The surface this antibody covers is mostly helical, a patch of hydrophobic side chains flanked by aspartates and glutamates. It belongs to an XRE family transcriptional regulator from Alphaproteobacteria.

Target sequence: MKLRRVVAQNLRRQRRKSGLSQEELADRAGLNRNYIGMIEREENSPTVDALEQISEALGIDPVVLFQDR

Starting antibody Fv: VH: QVQLVQSGAEVKKPGASVKVSCKASGYNVNRFFLHWVRQAPGQGLEWMGRIFPFIGYTKYAPRLQDRVTMTRDTSTSTVYMELSSLRSEDTAVYYCARLWGGPYIKNYWGQGTTVTVSS VL: DVVMTQSPLSLPVTLGQPASISCKSSQSLGTRIRKNRLNWFQQRPGQSPRRLIYEASNRDSGVPDRFSGSGSGTDFTLKISRVEAEDVGVYYCMQSKSTRRTFGQGTRLEIK

A model of the two together, with the target as the first chain:
Amino acid sequence: MKLRRVVAQNLRRQRRKSGLSQEELADRAGLNRNYIGMIEREENSPTVDALEQISEALGIDPVVLFQDR
Amino acid sequence: QVQLVQSGAEVKKPGASVKVSCKASGYNVNRFFLHWVRQAPGQGLEWMGRIFPFIGYTKYAPRLQDRVTMTRDTSTSTVYMELSSLRSEDTAVYYCARLWGGPYIKNYWGQGTTVTVSS
Amino acid sequence: DVVMTQSPLSLPVTLGQPASISCKSSQSLGTRIRKNRLNWFQQRPGQSPRRLIYEASNRDSGVPDRFSGSGSGTDFTLKISRVEAEDVGVYYCMQSKSTRRTFGQGTRLEIK
């Protein structure tokens, strides 16, 4: 499985678990409002720097976004 | 209980290199970014850089990026910071820290490693 | 890089009196609606720093409620409602908006 897809699936799961819309999460992470949606639709590969900010906004360890399980 | 335990104090000559270790216990070191921060005598905190041990990805402060290297050894739960071409201005206490900027996850700091650069 | 400027740099305070420390950033760290990426740390003499406040106003676990943080955008304040002897040390703000963290210069709090 490609890493882009793994990250997209994990991000969607963790975001929904937190009860946030894509735009709400982007706002909390200090990212462009469309950035989360592009990652989840696999239209863009996230940077490690962006994943750092996203994981802090969600309050999860960053590895969760990379792991298939 | 989470701990970050650093290697002991070092005395170096100008032009030498130093490599400080930071061993994590009580959590999987790979799961979080680990930062290095130094503090010269009587001075404030200076962020040096960070590593994501899971993939070895690093980012360094621009003022130091030509001289600093951060690495990890996943088998020993240890990260390293190496600073080369030492100058007297590099005399400082060097900290490793889990610097989390968000909720739910605690910050932890190592005990600090004193590096003295003298001729 | 985001420059963080603290004032005052030295803060002598009488025991039991309030203390206030200002931190200003060269770039906005958020808004009232958006989480402000500002952290406060305390470093007691001879010790490693510890986090007091995250996201501008949230106290970390174990931090006494006499500590409070406020502000948004570029202007932030740490307040101690009644200074105790154990509060002696240096206080730093740090921005976490960027992966390249930056600290204020520090404010040394002393009992006069």

All structures and effects here come from a computer model's assessment of the interface, not from measurement. Antibody residues are marked HC (heavy chain) or LC (light chain) and numbered sequentially along each chain; unmarked residues are the target's. Each design is compared with the baseline, the best design so far.

Problem: What happens with HC R50K and HC F52R in CDR-H2, plus HC Y104R in CDR-H3?

Solution: Predicted binding is sharply reduced. In the baseline, HC R50 forms salt bridges with D49 and E52, HC F52 rests against P62, V63 and F66, and HC Y104 covers G59. The variant cannot be placed reliably. Putting charge on the hydrophobic patch is a plausible cause, though the replacements cannot be separated.

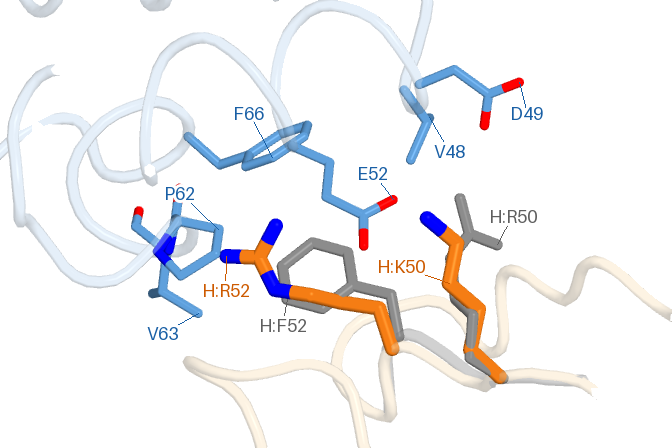
HC F52R and HC R50K overlaid on the baseline pose, with old side chains gray, new ones orange, and target V48, D49, E52, P62, V63 and F66 blue. In every panel, a dashed line is a polar contact in that particular model; the description keeps to bonds found in a majority of the models.

Problem: How about HC F54L, HC Y57D and HC W100F together?

Solution: This is a poorer predicted binder, with an uncertain pose. HC F54 originally meets V63 and F66, HC Y57 meets V48, and HC W100 spreads across S55, E56, G59, I60 and P62. Shrinking all these aromatics may sacrifice too much packing.

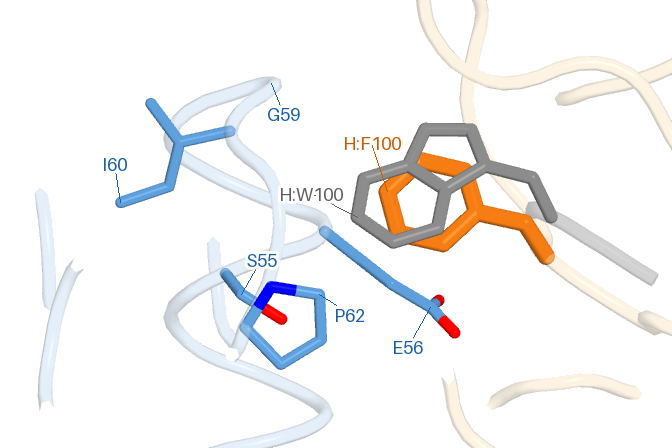
HC W100F beside target S55, E56, G59, I60 and P62.

Problem: What does LC R37Q do in CDR-L1?

Solution: Predicted binding is essentially unchanged, so the baseline stays. The arginine pairs with E56 and hydrogen-bonds to the backbones of R28 and Q53. Glutamine only grazes R28, and LC S96 loses its backbone hydrogen bond to Q53. These contacts appear dispensable.

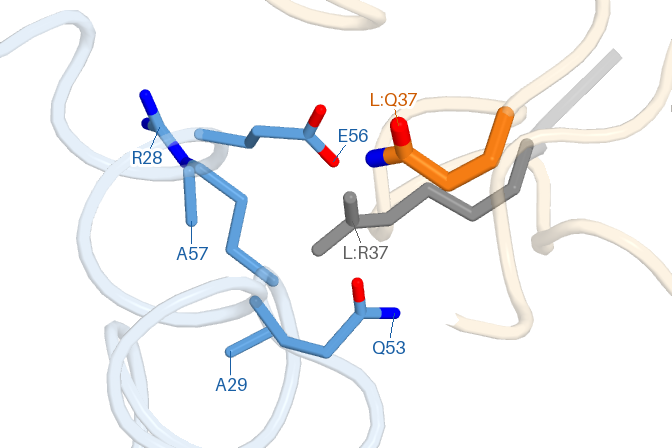
LC R37Q near target R28, Q53 and E56.

Problem: And LC R37E, at the same position?

Solution: This replacement is expected to hurt, and no dependable pose emerges. Since neutral glutamine is tolerated, repulsion from E56 is a likelier explanation than the lost salt bridge.

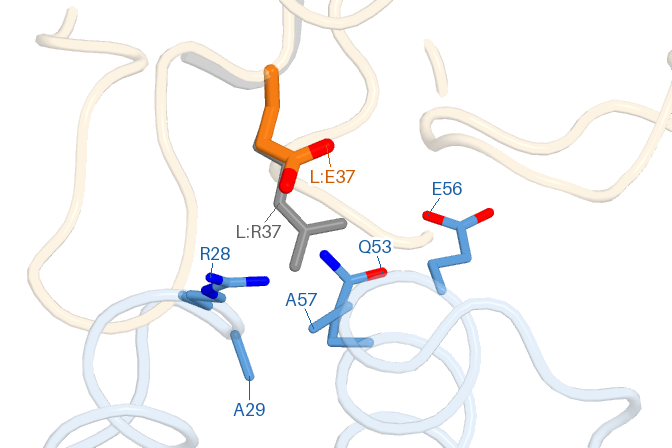
LC R37E overlaid on the baseline pose near target R28, Q53 and E56.

Problem: What comes of HC R31S and HC F32R in CDR-H1, with HC Y57F?

Solution: Predicted binding is about level, and the baseline is kept. Originally, HC R31 pairs with D61 and touches V63, while HC F32 lies against D61 and P62. The variant sits differently: HC S31 and D61 hydrogen-bond through their backbones, while HC R32 leans on I60 and hydrogen-bonds to S18 and the L58 backbone. HC F57 just brushes E52. The new contacts may offset the lost ones.

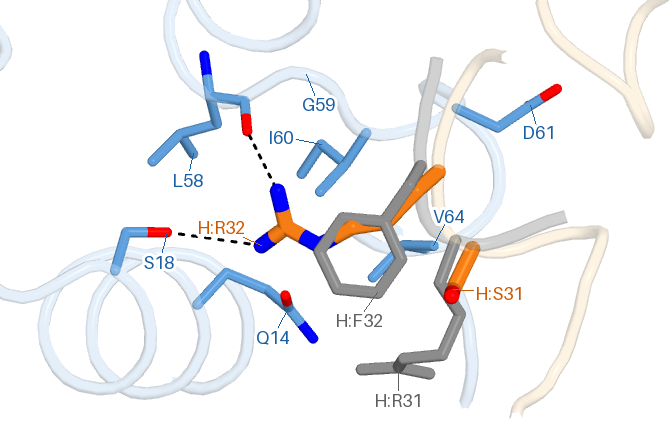
HC F32R and HC R31S near target S18, L58, I60 and D61, with the old binder overlaid on the new pose.

Problem: How does HC P103R fare in CDR-H3?

Solution: The design is expected to be a weaker binder. Proline sits against G59, whereas the arginine's contacts are uncertain. A compact, rigid ring may hold the loop against the exposed backbone better than a long, flexible side chain.

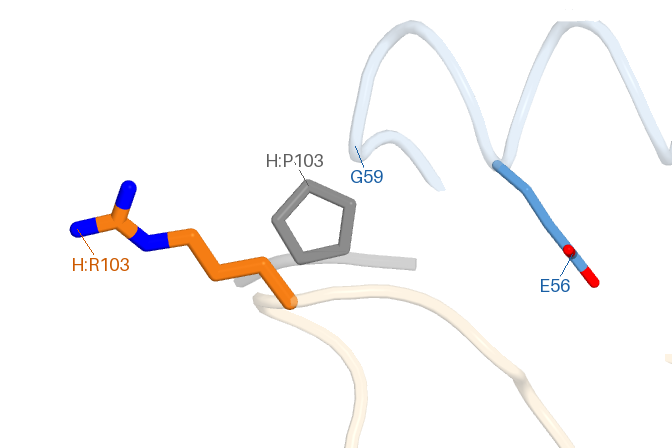
HC P103R beside target E56 and G59.

Problem: What is the effect of LC R101N in CDR-L3?

Solution: It is expected to hurt badly. The arginine makes a salt bridge with E56, which short, neutral asparagine cannot reproduce. That loss may explain why the model finds no convincing pose.

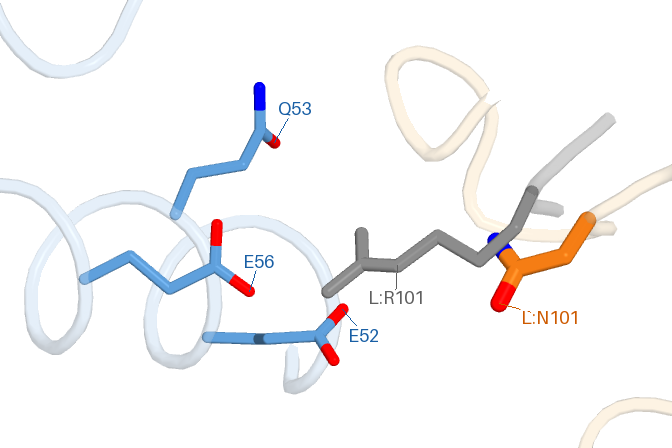
LC R101N near target E52, Q53 and E56.

Problem: What if HC R31Q joins LC R34M and LC K35R?

Solution: Predicted binding is greatly reduced, and the pose is unresolved. The design removes the charges pairing HC R31 with D61 and LC R34 with D27, and it enlarges LC K35, which lies against the similarly positive R28. Any of these could contribute.

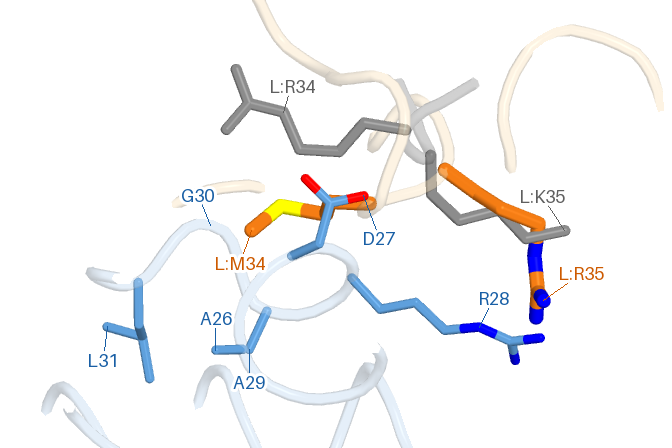
LC R34M and LC K35R overlaid on the baseline pose near target D27 and R28.

Problem: How does LC R101Y compare with the baseline?

Solution: It is a far poorer predicted binder, with no trustworthy pose. Tyrosine offers bulk and a hydroxyl but no salt bridge to E56. Together with the asparagine result, this suggests that the site needs positive charge.

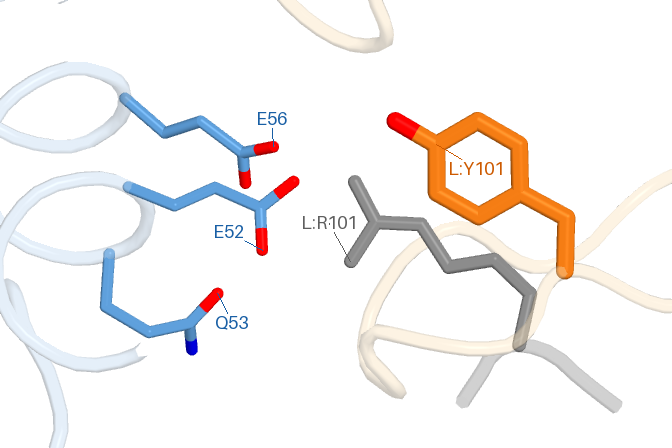
LC R101Y near target E52, Q53 and E56.

Problem: What follows from HC F33Y in CDR-H1?

Solution: Predicted binding falls steeply. The phenylalanine nestles among V48, E52 and P62. The variant's placement is unclear, but its added hydroxyl may be crowded there or buried without a good partner.

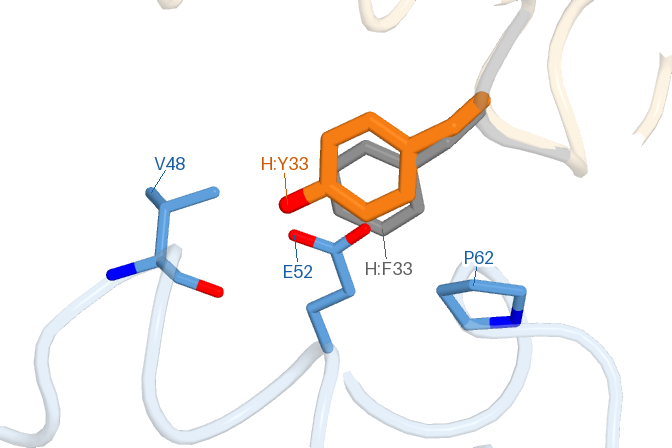
HC F33Y overlaid on the baseline pose among target V48, E52 and P62.

Problem: What about LC I33Y in CDR-L1?

Solution: This replacement is expected to help, and it enters the baseline. Isoleucine has no consistent target contact, and tyrosine only skims D27, so the contacts do not really explain the gain.

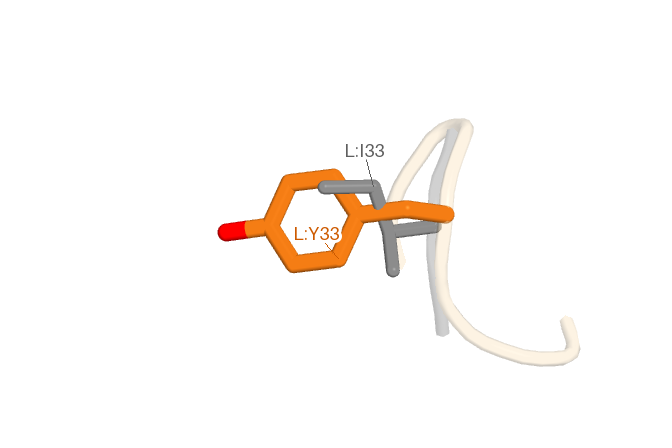
LC I33Y, with no target residue close enough to draw.

Problem: What does HC I105S do in CDR-H3?

Solution: Predicted binding is improved, and the serine is carried forward. Isoleucine rests on I60, while serine makes no lasting contact, and HC W100 also leaves I60. However, HC K106 gains a salt bridge to D61 and a hydrogen bond to the G59 backbone, and LC R37 gains a hydrogen bond to Q53. The smaller residue may let the loop settle into these polar contacts.

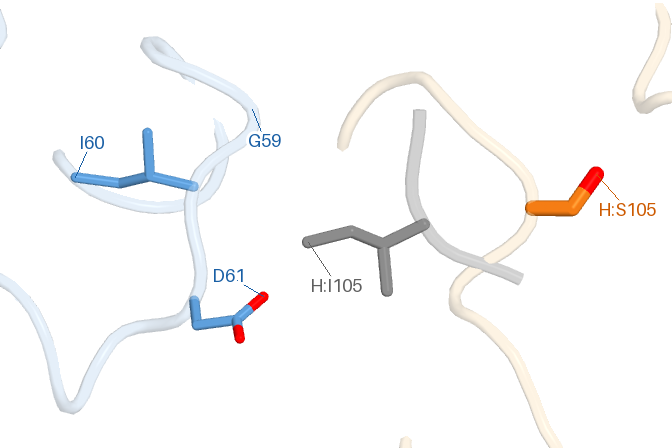
HC I105S beside target G59, I60 and D61.

Problem: How do LC R34I, LC K97Q and LC R101K fare together?

Solution: The design is expected to be a much weaker binder, and its pose is doubtful. In the current baseline, LC R34 touches D27, the LC K97 backbone hydrogen-bonds to Q53, and LC R101 pairs with both E52 and E56. Lysine may not span those acids as arginine does, but the other replacements could equally be responsible.

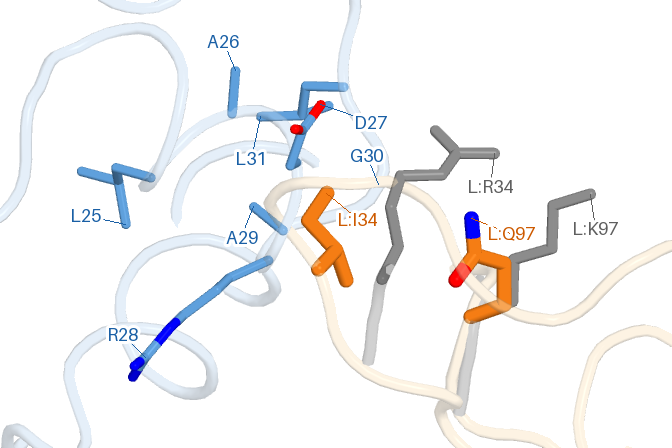
LC R34I and LC K97Q overlaid on the baseline pose, with target residues L25 through L31.

Problem: What happens with HC F33L?

Solution: It is expected to hurt severely, and the new contacts cannot be read with confidence. Leucine stays hydrophobic but lacks the flat ring that meets V48, E52 and P62. With tyrosine also disfavored, the site seems to select phenylalanine's particular shape.

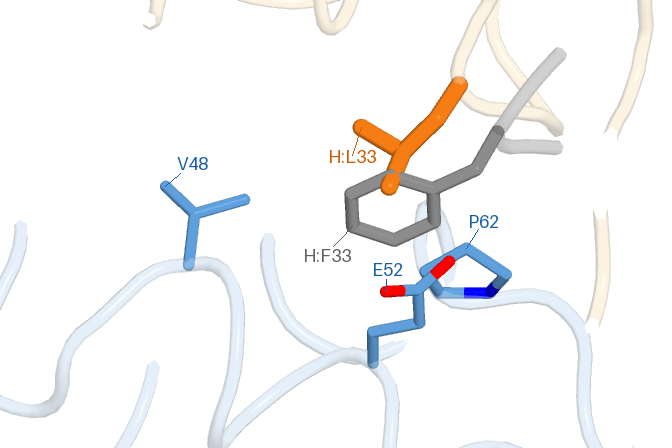
HC F33L among target V48, E52 and P62.

Problem: What comes of combining HC F32T, HC I55L and HC Y57D?

Solution: This is a far better predicted binder, and it becomes the baseline. HC T32 retains only a light touch on D61 and P62. HC L55 settles against F66, which isoleucine merely grazed, and HC D57 keeps the contact with V48.

Elsewhere, HC F33 reaches L51, HC F52 trades V63 for V48, and HC R98 gains a salt bridge with D61, while HC R50 releases E52 and HC W100 leaves P62. Closer packing on the hydrophobic patch may contribute, but no single replacement can take the credit. HC Y57D also appears in an earlier, poorer predicted binder, so its own effect is unknown.

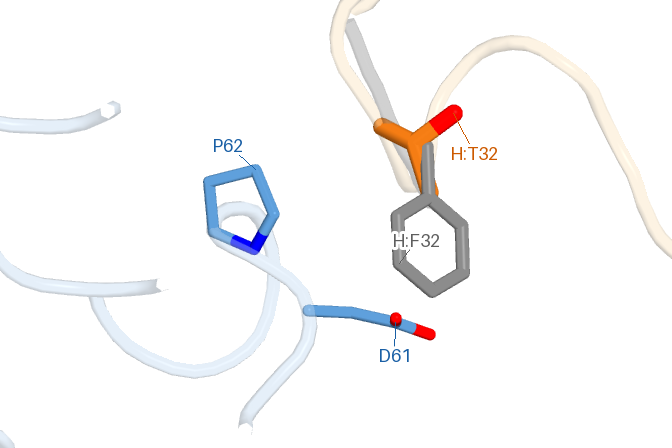
HC F32T beside target D61 and P62.

This design is the best overall and a far better predicted binder than the start, with a confidently modelled interface. It carries LC I33Y, HC I105S, HC F32T, HC I55L and HC Y57D.

Final sequence: VH: QVQLVQSGAEVKKPGASVKVSCKASGYNVNRTFLHWVRQAPGQGLEWMGRIFPFLGDTKYAPRLQDRVTMTRDTSTSTVYMELSSLRSEDTAVYYCARLWGGPYSKNYWGQGTTVTVSS VL: DVVMTQSPLSLPVTLGQPASISCKSSQSLGTRYRKNRLNWFQQRPGQSPRRLIYEASNRDSGVPDRFSGSGSGTDFTLKISRVEAEDVGVYYCMQSKSTRRTFGQGTRLEIK

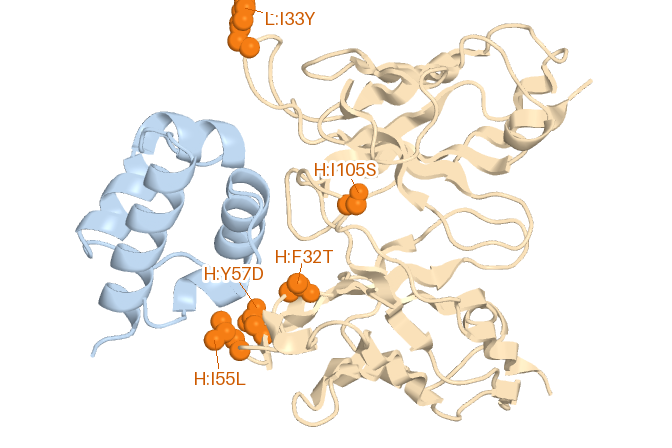
The final complex, with the target pale blue, the binder pale orange, and side chains that differ from the start as orange spheres.

For this target, the predictions favor a hydrophobic center bordered by positive charge. The clearest preferences are phenylalanine at HC 33, against V48, L51, E52 and P62, and arginine at LC 101, pairing with E52 and E56. Proline at HC 103, tyrosine at LC 33 and a small serine at HC 105 are each preferred to the alternative tried.

Designs with combined replacements give more tentative support to HC F52, HC F54 and HC L55 around F66, HC W100 over S55, E56 and G59, and basic residues facing D27, D49 and D61. The predictions argue against reshaping the HC F33 ring, neutralizing LC R101 or placing an acid at LC 37, and possibly against putting charge at HC 52, on the hydrophobic patch.